# Fitting a minibinder to a uroporphyrinogen III synthase domain

The surface in question is mostly helical, with neighbouring loops and strands, and mixes small nonpolar side chains with aromatic and charged ones. It belongs to a tetrapyrrole biosynthesis uroporphyrinogen III synthase domain-containing protein from Pseudomonadota. The binder is a 70-residue minibinder with two helices.

Target sequence: MKGPLSGRCIAVPESRQLDVFAALLERRGAKVLRCPLVDIRDAADPAPVLAWIAEVNAVGCDDLLLFTGEGLQRLLGCIDQHAPAWRAAFVARLAATRIIARGPKPGRVLRELGLKPDVVVEPATSSGMIGYLRDVDLRGRRVGVQLYGTDPNTPLMDFLADAGAVVLPVAPYRYADAADDAAVTTLMQHMAQGAVDAMAFTSLQQVERLFRLADQLGHRQAWQAALSHTVVAAVGPLVAEALARHGVTVRAIPEGSYYMKPLTQALIGALAR

Starting binder: GSDVLEQQIEELEEQIQELLMEKYELEKEMRKAKGNRKIRRRLRRKIARLDPIVARLVKRMFRLRKKMQQ

Modelled complex:
Amino acid sequence: MKGPLSGRCIAVPESRQLDVFAALLERRGAKVLRCPLVDIRDAADPAPVLAWIAEVNAVGCDDLLLFTGEGLQRLLGCIDQHAPAWRAAFVARLAATRIIARGPKPGRVLRELGLKPDVVVEPATSSGMIGYLRDVDLRGRRVGVQLYGTDPNTPLMDFLADAGAVVLPVAPYRYADAADDAAVTTLMQHMAQGAVDAMAFTSLQQVERLFRLADQLGHRQAWQAALSHTVVAAVGPLVAEALARHGVTVRAIPEGSYYMKPLTQALIGALAR
Amino acid sequence: GSDVLEQQIEELEEQIQELLMEKYELEKEMRKAKGNRKIRRRLRRKIARLDPIVARLVKRMFRLRKKMQQ
């Protein structure tokens, strides 16, 4: 049976939802080249994460900034693994806290707890978060910040401190390399040979690893050339901005929704010409 | 036994909660002392001394919970 991606080869650097995304593409007839670029791991030391959770449970926050759904999931996992008796108190604190989400993914995790964010910022970036907060009186407020990976987010921290907030940051997870460097280089070679019709980036960290490796190996120009001959897809505007900063034109990006199904539809559209 | 570890963990949780409440009260006092550099500096030092104590107690609690899982 023919599907709208029949005869197409699509490189997938996704790691966490690789099987789900590959299945969506394969159901449309695509051949999937699997090359997960980044692995997501718990924080290297859980003690600071537990201390942060203990502080939220003991005294609370007035506001909680959630940068990722992954971060909230990893906070809950840290509780379940190391201090399961704290879970009910933590969920109760979240319910009593003004929750400000950077985009839709934290809301999905909150829904599983019977909660929802009070605000979802647009654009879904650090600048969008700061832009929203400029109009909020933060003096004396306790502001929790669930960080994006291990990014300290100095501009946000400086803004919150200057606004008079008590800032409580937490980094409940980190990114690590998944596929080895040789596998990534082999993907580049397949793309240079014209064997790959599209590559679908689903996180900022995938872009950052790819170009960091390209620079380390002296392959930046080869990667830029390979990507210029390939339909490049980005799951959302943050990923598209990162690709643009590296001189890569994004031809497929979903409208409004930043999930695997809308990304698949954007790929179908771009590959149809 | 495990009764001893459970009691030790409970005692650590109480100590952690007490220290975090003390930290919170010092932060409230620091806001009330706005404009008084000497008082704010003293309070800032007191708060800063609590952070490593909380971290140490959390690490100790973590070790004990790991022992109980064996």
């Amino acid at each position: 049976m023919k599907g709208p991606l029949s005869g197409r080869c699509i490189a997938v650097p996704e790691s966490r939802q690789l099987d789900v995304f590959a299945a969506l593409l394969e159901r449309r007839g695509a051949k999937v080249l699997r090359c997960p670029l980044v692995d997501i791991r718990d924080a290297a030391d859980p003690a600071p994460v537990l201390a942060w959770i203990a502080e939220v449970n003991a005294v609370g926050c007035d506001d909680l900034l959630l940068f990722t759904g992954e971060g909230l999931q990893r906070l809950l996992g840290c509780i379940d693994q190391h201090a399961p008796a704290w879970r009910a108190a933590f969920v109760a604190r979240l319910a009593a806290t003004r929750i400000i989400a950077r985009g839709p993914k934290p809301g999905r995790v909150l829904r599983e707890l019977g909660l929802k964010p009070d605000v979802v910022v647009e654009p879904a970036t650090s600048s969008g978060m700061i832009g929203y907060l400029r109009d909020v009186d933060l003096r004396g407020r306790r502001v929790g910040v669930q960080l994006y990976g291990t990014d300290p987010n100095t501009p946000l921290m400086d803004f919150l401190a200057d606004a008079g907030a008590v800032v409580l940051p937490v980094a409940p997870y980190r990114y690590a390399d998944a596929a080895d460097d040789a596998a990534v280089t082999t993907l580049m070679q397949h793309m240079a040979q014209g064997a790959v019709d599209a590559m679908a980036f689903t996180s900022l960290q995938q872009v950052e690893r790819l170009f960091r490796l390209a620079d380390q190996l002296g392959h930046r120009q080869a990667w830029q050339a390979a990507l210029s001959h390939t339909v490049v897809a980005a799951v959302g505007p943050l990923v598209a901005e990162a690709l643009a900063r590296h001189g890569v034109t994004v031809r497929a990006i979903p409208e409004g929704s930043y999930y695997m199904k809308p990304l698949t539809q954007a790929l179908i559209g771009a590959l149809a010409r | 036994g495990s009764d001893v570890l459970e009691q030790q963990i409970e005692e650590l949780e109480e100590q952690i909660q007490e220290l975090l409440m003390e930290k919170y009260e010092l932060e409230k006092e620091m806001r009330k002392a706005k404009g008084n550099r000497k008082i704010r500096r003293r309070l800032r030092r007191k708060i800063a001394r609590l952070d490593p104590i909380v971290a140490r107690l959390v690490k100790r609690m973590f070790r004990l919970r790991k022992k109980m899982q064996q």

All structures and outcomes here are computed predictions, not measurements. Each round makes substitutions in the binder and compares the result with the incumbent, the best design so far.

## The end of helix 2

Is the Arg65Ile variant predicted to be a weaker or stronger partner for the target? Weaker, it appears. Neither it nor the starting design settles into a reliable position on the target, so contacts cannot explain the difference.

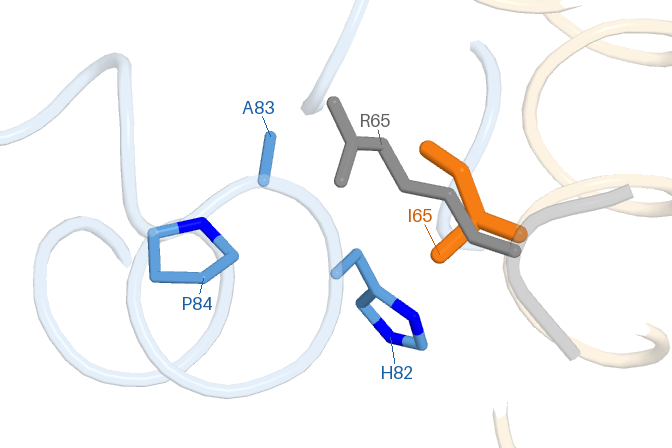
Arg65Ile near target His82, Ala83 and Pro84, with the old side chain gray, the new one orange and target residues blue. Here and below, any dashes link polar atoms that lie close in one sampled model; the discussion ignores those that don't recur across predictions.

## Helix 1 and the target's Glu55 and Arg142

Is Glu27Gln an upgrade in the predictions? Yes, a large one. The binder now has a well-defined placement, with Gln27 hydrogen-bonding to target Arg142. Glutamine keeps glutamate's reach but drops its charge, which may be easier to accommodate near target Glu55. This variant becomes the incumbent.

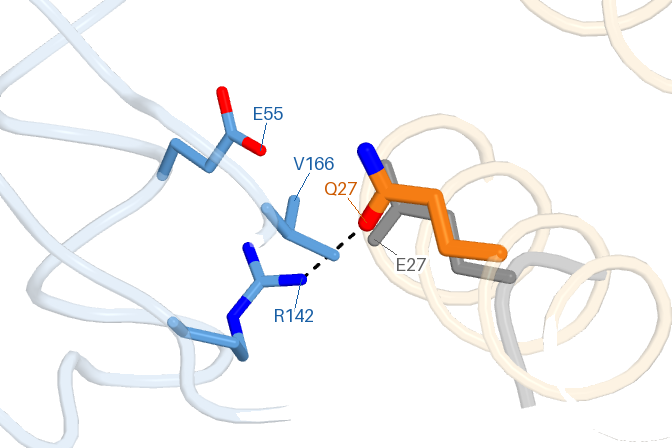
Glu27Gln with target Glu55, Arg142 and Val166.

Is the Leu20Val variant expected to bind less well than the incumbent? Yes, less well. Leu20 lies against target Ala54, Glu55 and Ala58, while valine reaches only the first two. The shorter side chain probably leaves this shallow patch partly uncovered, and leucine stays.

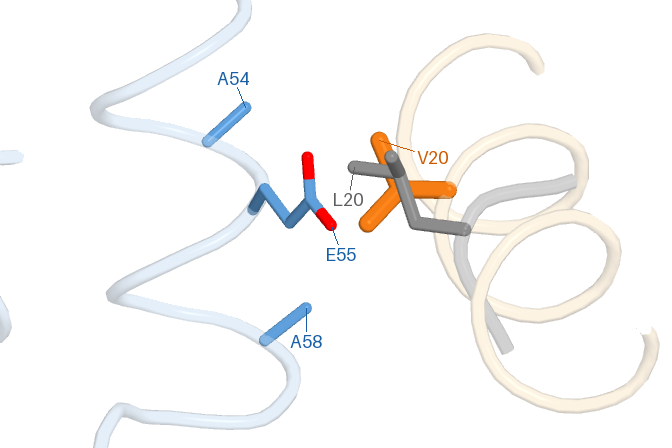
Leu20Val with target Ala54, Glu55 and Ala58.

Is the Gln27Phe variant a stronger binder in the model? No, it is far weaker. Glutamine's hydrogen bond to target Arg142 gives way to a complex with no dependable arrangement. A bulky, nonpolar ring seems ill suited to a spot flanked by charges.

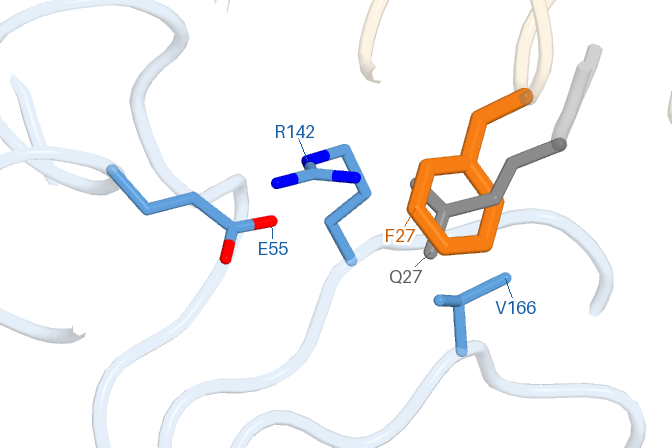
Gln27Phe with target Glu55, Arg142 and Val166.

Where does Lys23Glu + Arg31Glu fall in the predictions: stronger binder, weaker binder or no change? Weaker binder, by a wide margin. In the incumbent, Lys23 forms a salt bridge with target Glu55, and Arg31 rests on target Gly140 and hydrogen-bonds to its backbone. The variant cannot be placed with confidence. Glu23 would plausibly repel target Glu55, and Glu31 cannot donate that hydrogen bond, but their shares of the loss are unknown.

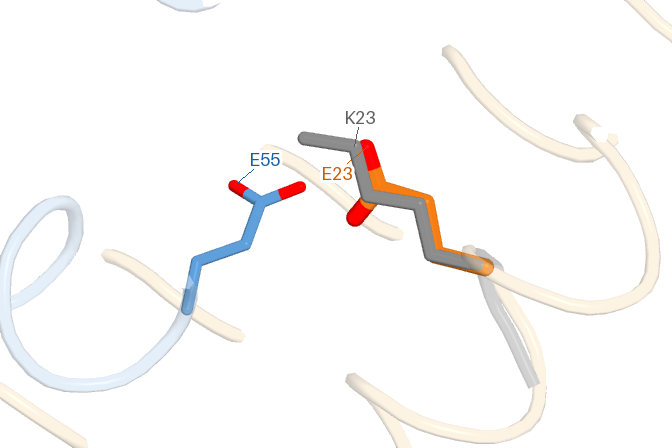
Lys23Glu beside target Glu55, with the variant laid onto the earlier design's pose.

## Along helix 2

Does Gln69Thr make the modelled binder stick better to the target? No, binding stays roughly where it was. Gln69 only grazes target Gln81, and threonine makes no lasting contact, so there seems little to lose. The incumbent stands.

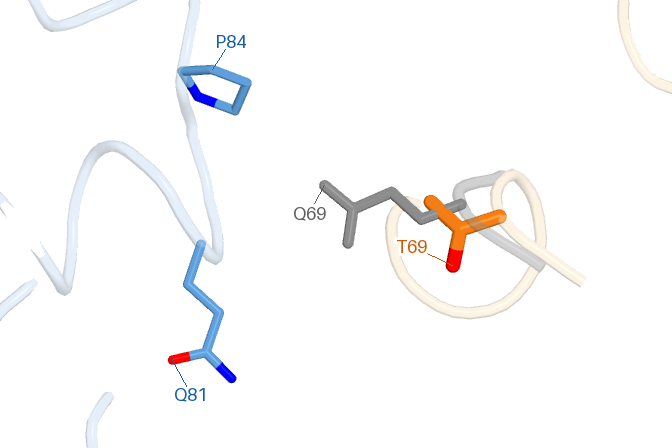
Gln69Thr with target Gln81 and Pro84.

Does Ala55Leu give a weaker or stronger predicted partner? Stronger, it appears. The binder's Ala55 has no consistent contact, whereas leucine reaches target Ala47 and Pro48. Covering this nonpolar patch apparently outweighs a contact lost elsewhere, between binder Phe62 and target Leu50. Leu55 joins Gln27 in the incumbent.

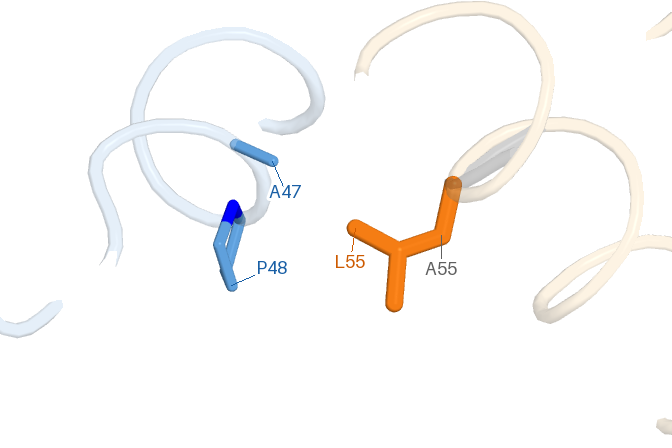
Ala55Leu with target Ala47 and Pro48.

## Side chains facing the target's helix and strands

Is Gln27Leu + Leu55Ile a computed upgrade? No, a steep downgrade. Leu27 leans on target Val166 in place of the hydrogen bond to target Arg142. Ile55, which branches closer to the backbone than leucine, keeps target Ala47 but misses Pro48. Lost polarity and lost coverage could each contribute.

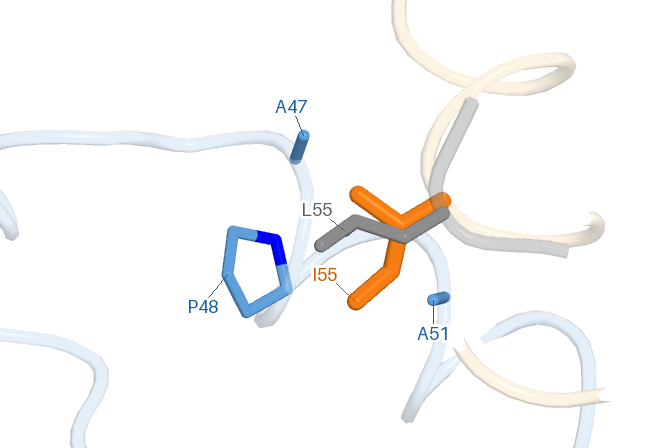
Leu55Ile with target Ala47, Pro48 and Ala51.

Is the Leu20Met + Gln27Met variant predicted to bind less well than the incumbent? Yes, much less well. It has no reliable placement, where Leu20 had covered target Ala54, Glu55 and Ala58 and Gln27 had bonded to target Arg142. This fits a dislike of nonpolar residues at binder position 27, although the flexible methionine at 20 may share the blame.

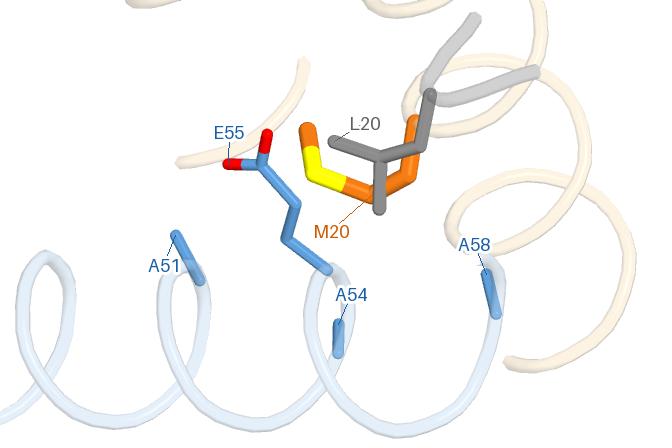
Leu20Met with target Ala51, Ala54, Glu55 and Ala58.

Is the Tyr24Met + Val54Leu variant expected to be a stronger binder? No, a much weaker one. Tyr24 lies against target Val59 and Arg142, while methionine keeps only Val59. Binder Leu54 sits more fully against target Ala51 than valine does, yet the pair still loses. A flat ring may suit the arginine better, though the leucine could carry its own cost.

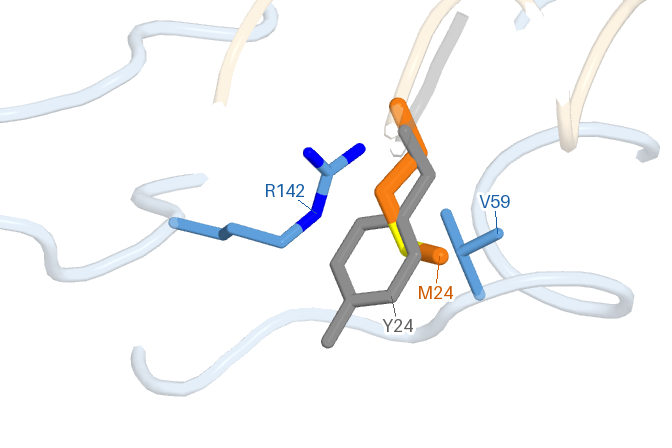
Tyr24Met with target Val59 and Arg142.

## Around the target's His82

Which predicted bin takes Phe62Asn: stronger binder, weaker binder or no change? Weaker binder, and markedly so. Phe62 nestles against target Pro46 and His82, and with asparagine the binder's position becomes uncertain. Asparagine may be too short to engage this site.

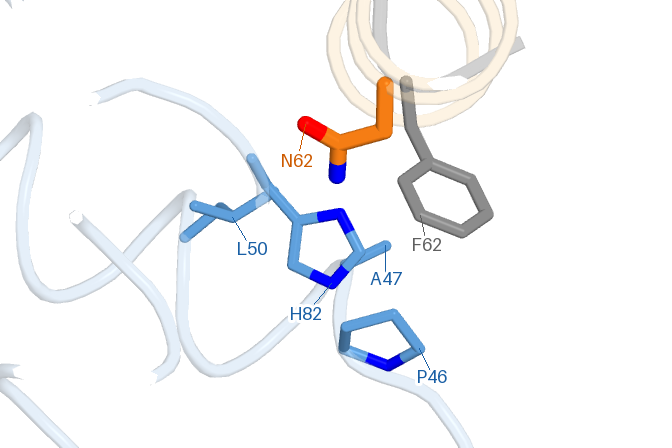
Phe62Asn with target Pro46, Ala47, Leu50 and His82, the variant laid onto the earlier design's pose.

Does Glu13Asp + Phe62Glu improve the modelled grip on the target? No, it stays about where it was. Asp13 preserves both the hydrogen bond and the packing that Glu13 has with target Trp86. Glu62 gives up target Pro46 but still lies against His82 and adds a hydrogen bond to it. Glutamate, longer than asparagine, may thus compensate for the missing ring, though it is tried only in this pair. Neither substitution is kept.

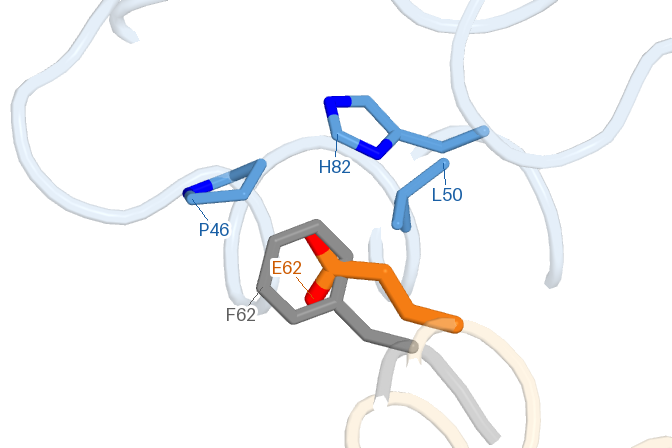
Phe62Glu with target Pro46, Leu50 and His82.

Is the Lys59Tyr + Arg65Thr variant a weaker or stronger partner in the predictions? Apparently neither. Tyr59 trades lysine's salt bridge with target Asp45 for a hydrogen bond and still touches target Ala47. Thr65, like arginine, hydrogen-bonds to the backbone of target His82, while its packing shifts from Ala83 to His82. Retaining both polar links may explain the tie, which leaves the incumbent in place.

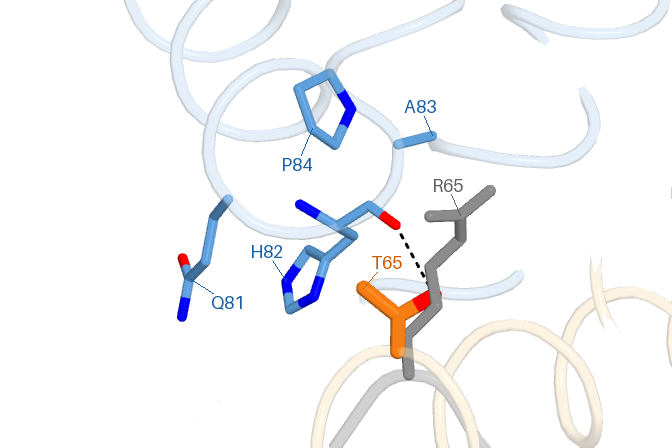
Arg65Thr with target Gln81, His82, Ala83 and Pro84.

## The target's strands and its Gln81 to Trp86 stretch

Is Gln27His a predicted upgrade? No, more of a sidegrade. Histidine rests on target Val166 and lacks glutamine's hydrogen bond to target Arg142, so that bond looks dispensable. What the two residues share, and the likelier requirement, is a polar, largely uncharged side chain. Glutamine stays.

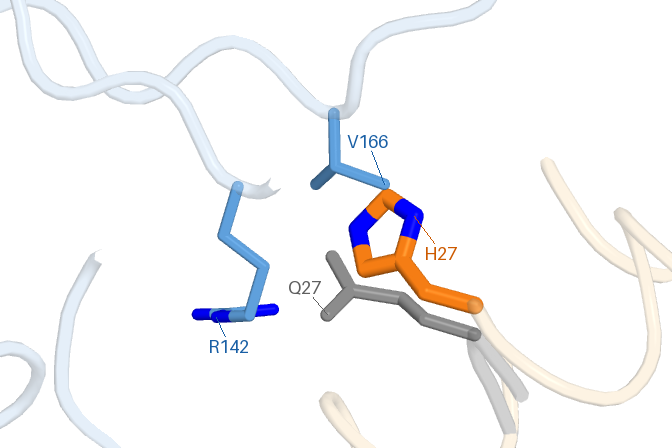
Gln27His with target Arg142 and Val166.

Does the Gln69Tyr variant bind less well than the incumbent in the model? No, about as well. In this incumbent Gln69 hydrogen-bonds to the backbone of target Gln81, whereas tyrosine finds no stable contact. As with threonine, the result suggests that this position adds little, and the substitution is not kept.

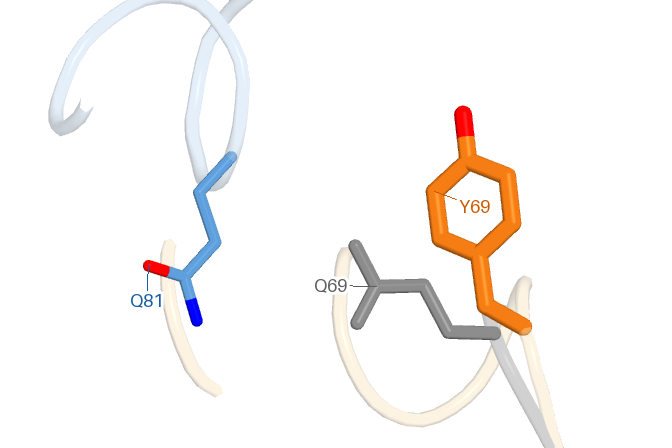
Gln69Tyr with target Gln81.

Is the Tyr24Phe + Met61Arg variant predicted to be a stronger binder? Yes, stronger. Phe24 keeps tyrosine's contacts with target Val59 and Arg142, so the hydroxyl seems unnecessary. Met61 touches only target Trp86. Arginine retains that contact, extends to target Ala83 and hydrogen-bonds to the backbone of target His82. These additions offer a plausible explanation, but neither substitution is tried alone. Both are carried forward.

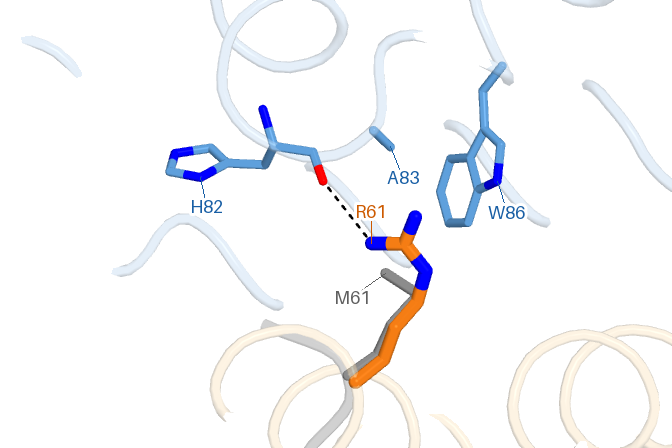
Met61Arg with target His82, Ala83 and Trp86.

## The whole interface

The best design carries Tyr24Phe + Glu27Gln + Ala55Leu + Met61Arg. It is predicted to bind far better than the start, with a confidently modelled interface.

Final binder: GSDVLEQQIEELEEQIQELLMEKFELQKEMRKAKGNRKIRRRLRRKIARLDPIVLRLVKRRFRLRKKMQQ

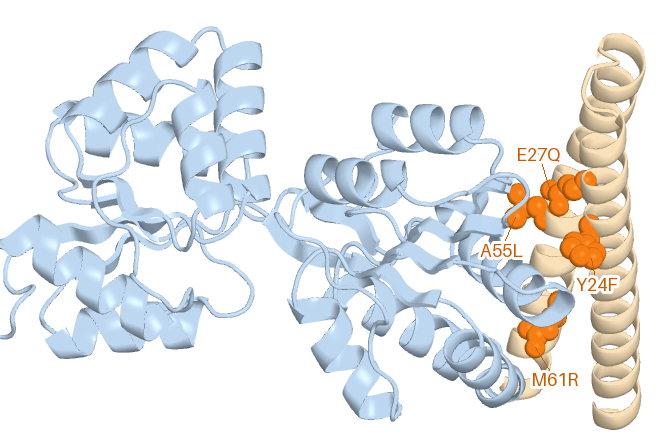
The whole final complex, with the target pale blue, the binder pale orange and side chains that differ from the start as orange spheres.

So what does this target want from a binder? On helix 1, the predictions favor a polar, uncharged residue at position 27, glutamine or histidine, near target Arg142 and Val166. They also favor leucine at 20 over target Ala54 and Ala58, and an aromatic ring at 24 against target Val59 and Arg142. Binder Lys23 facing target Glu55 and Arg31 beside target Gly140 look worth keeping, while an acidic residue at 13 engages target Trp86.

On helix 2, they favor leucine at 55 over target Ala47 and Pro48, next to binder Val58, which covers target Ala47, Leu50 and Ala51. Position 59 appears to suit a hydrogen-bond donor for target Asp45, and 62 a side chain that reaches target His82. Arginine at 61 is favored as tried, together with Phe24. Position 69 looks tolerant.

The predictions argue against glutamate or nonpolar residues at binder position 27, valine at 20, asparagine at 62, and reversing the charges at 23 and 31 together. Binder Lys34 remains close to the like-charged target Arg139, a possible repulsion that no round tests.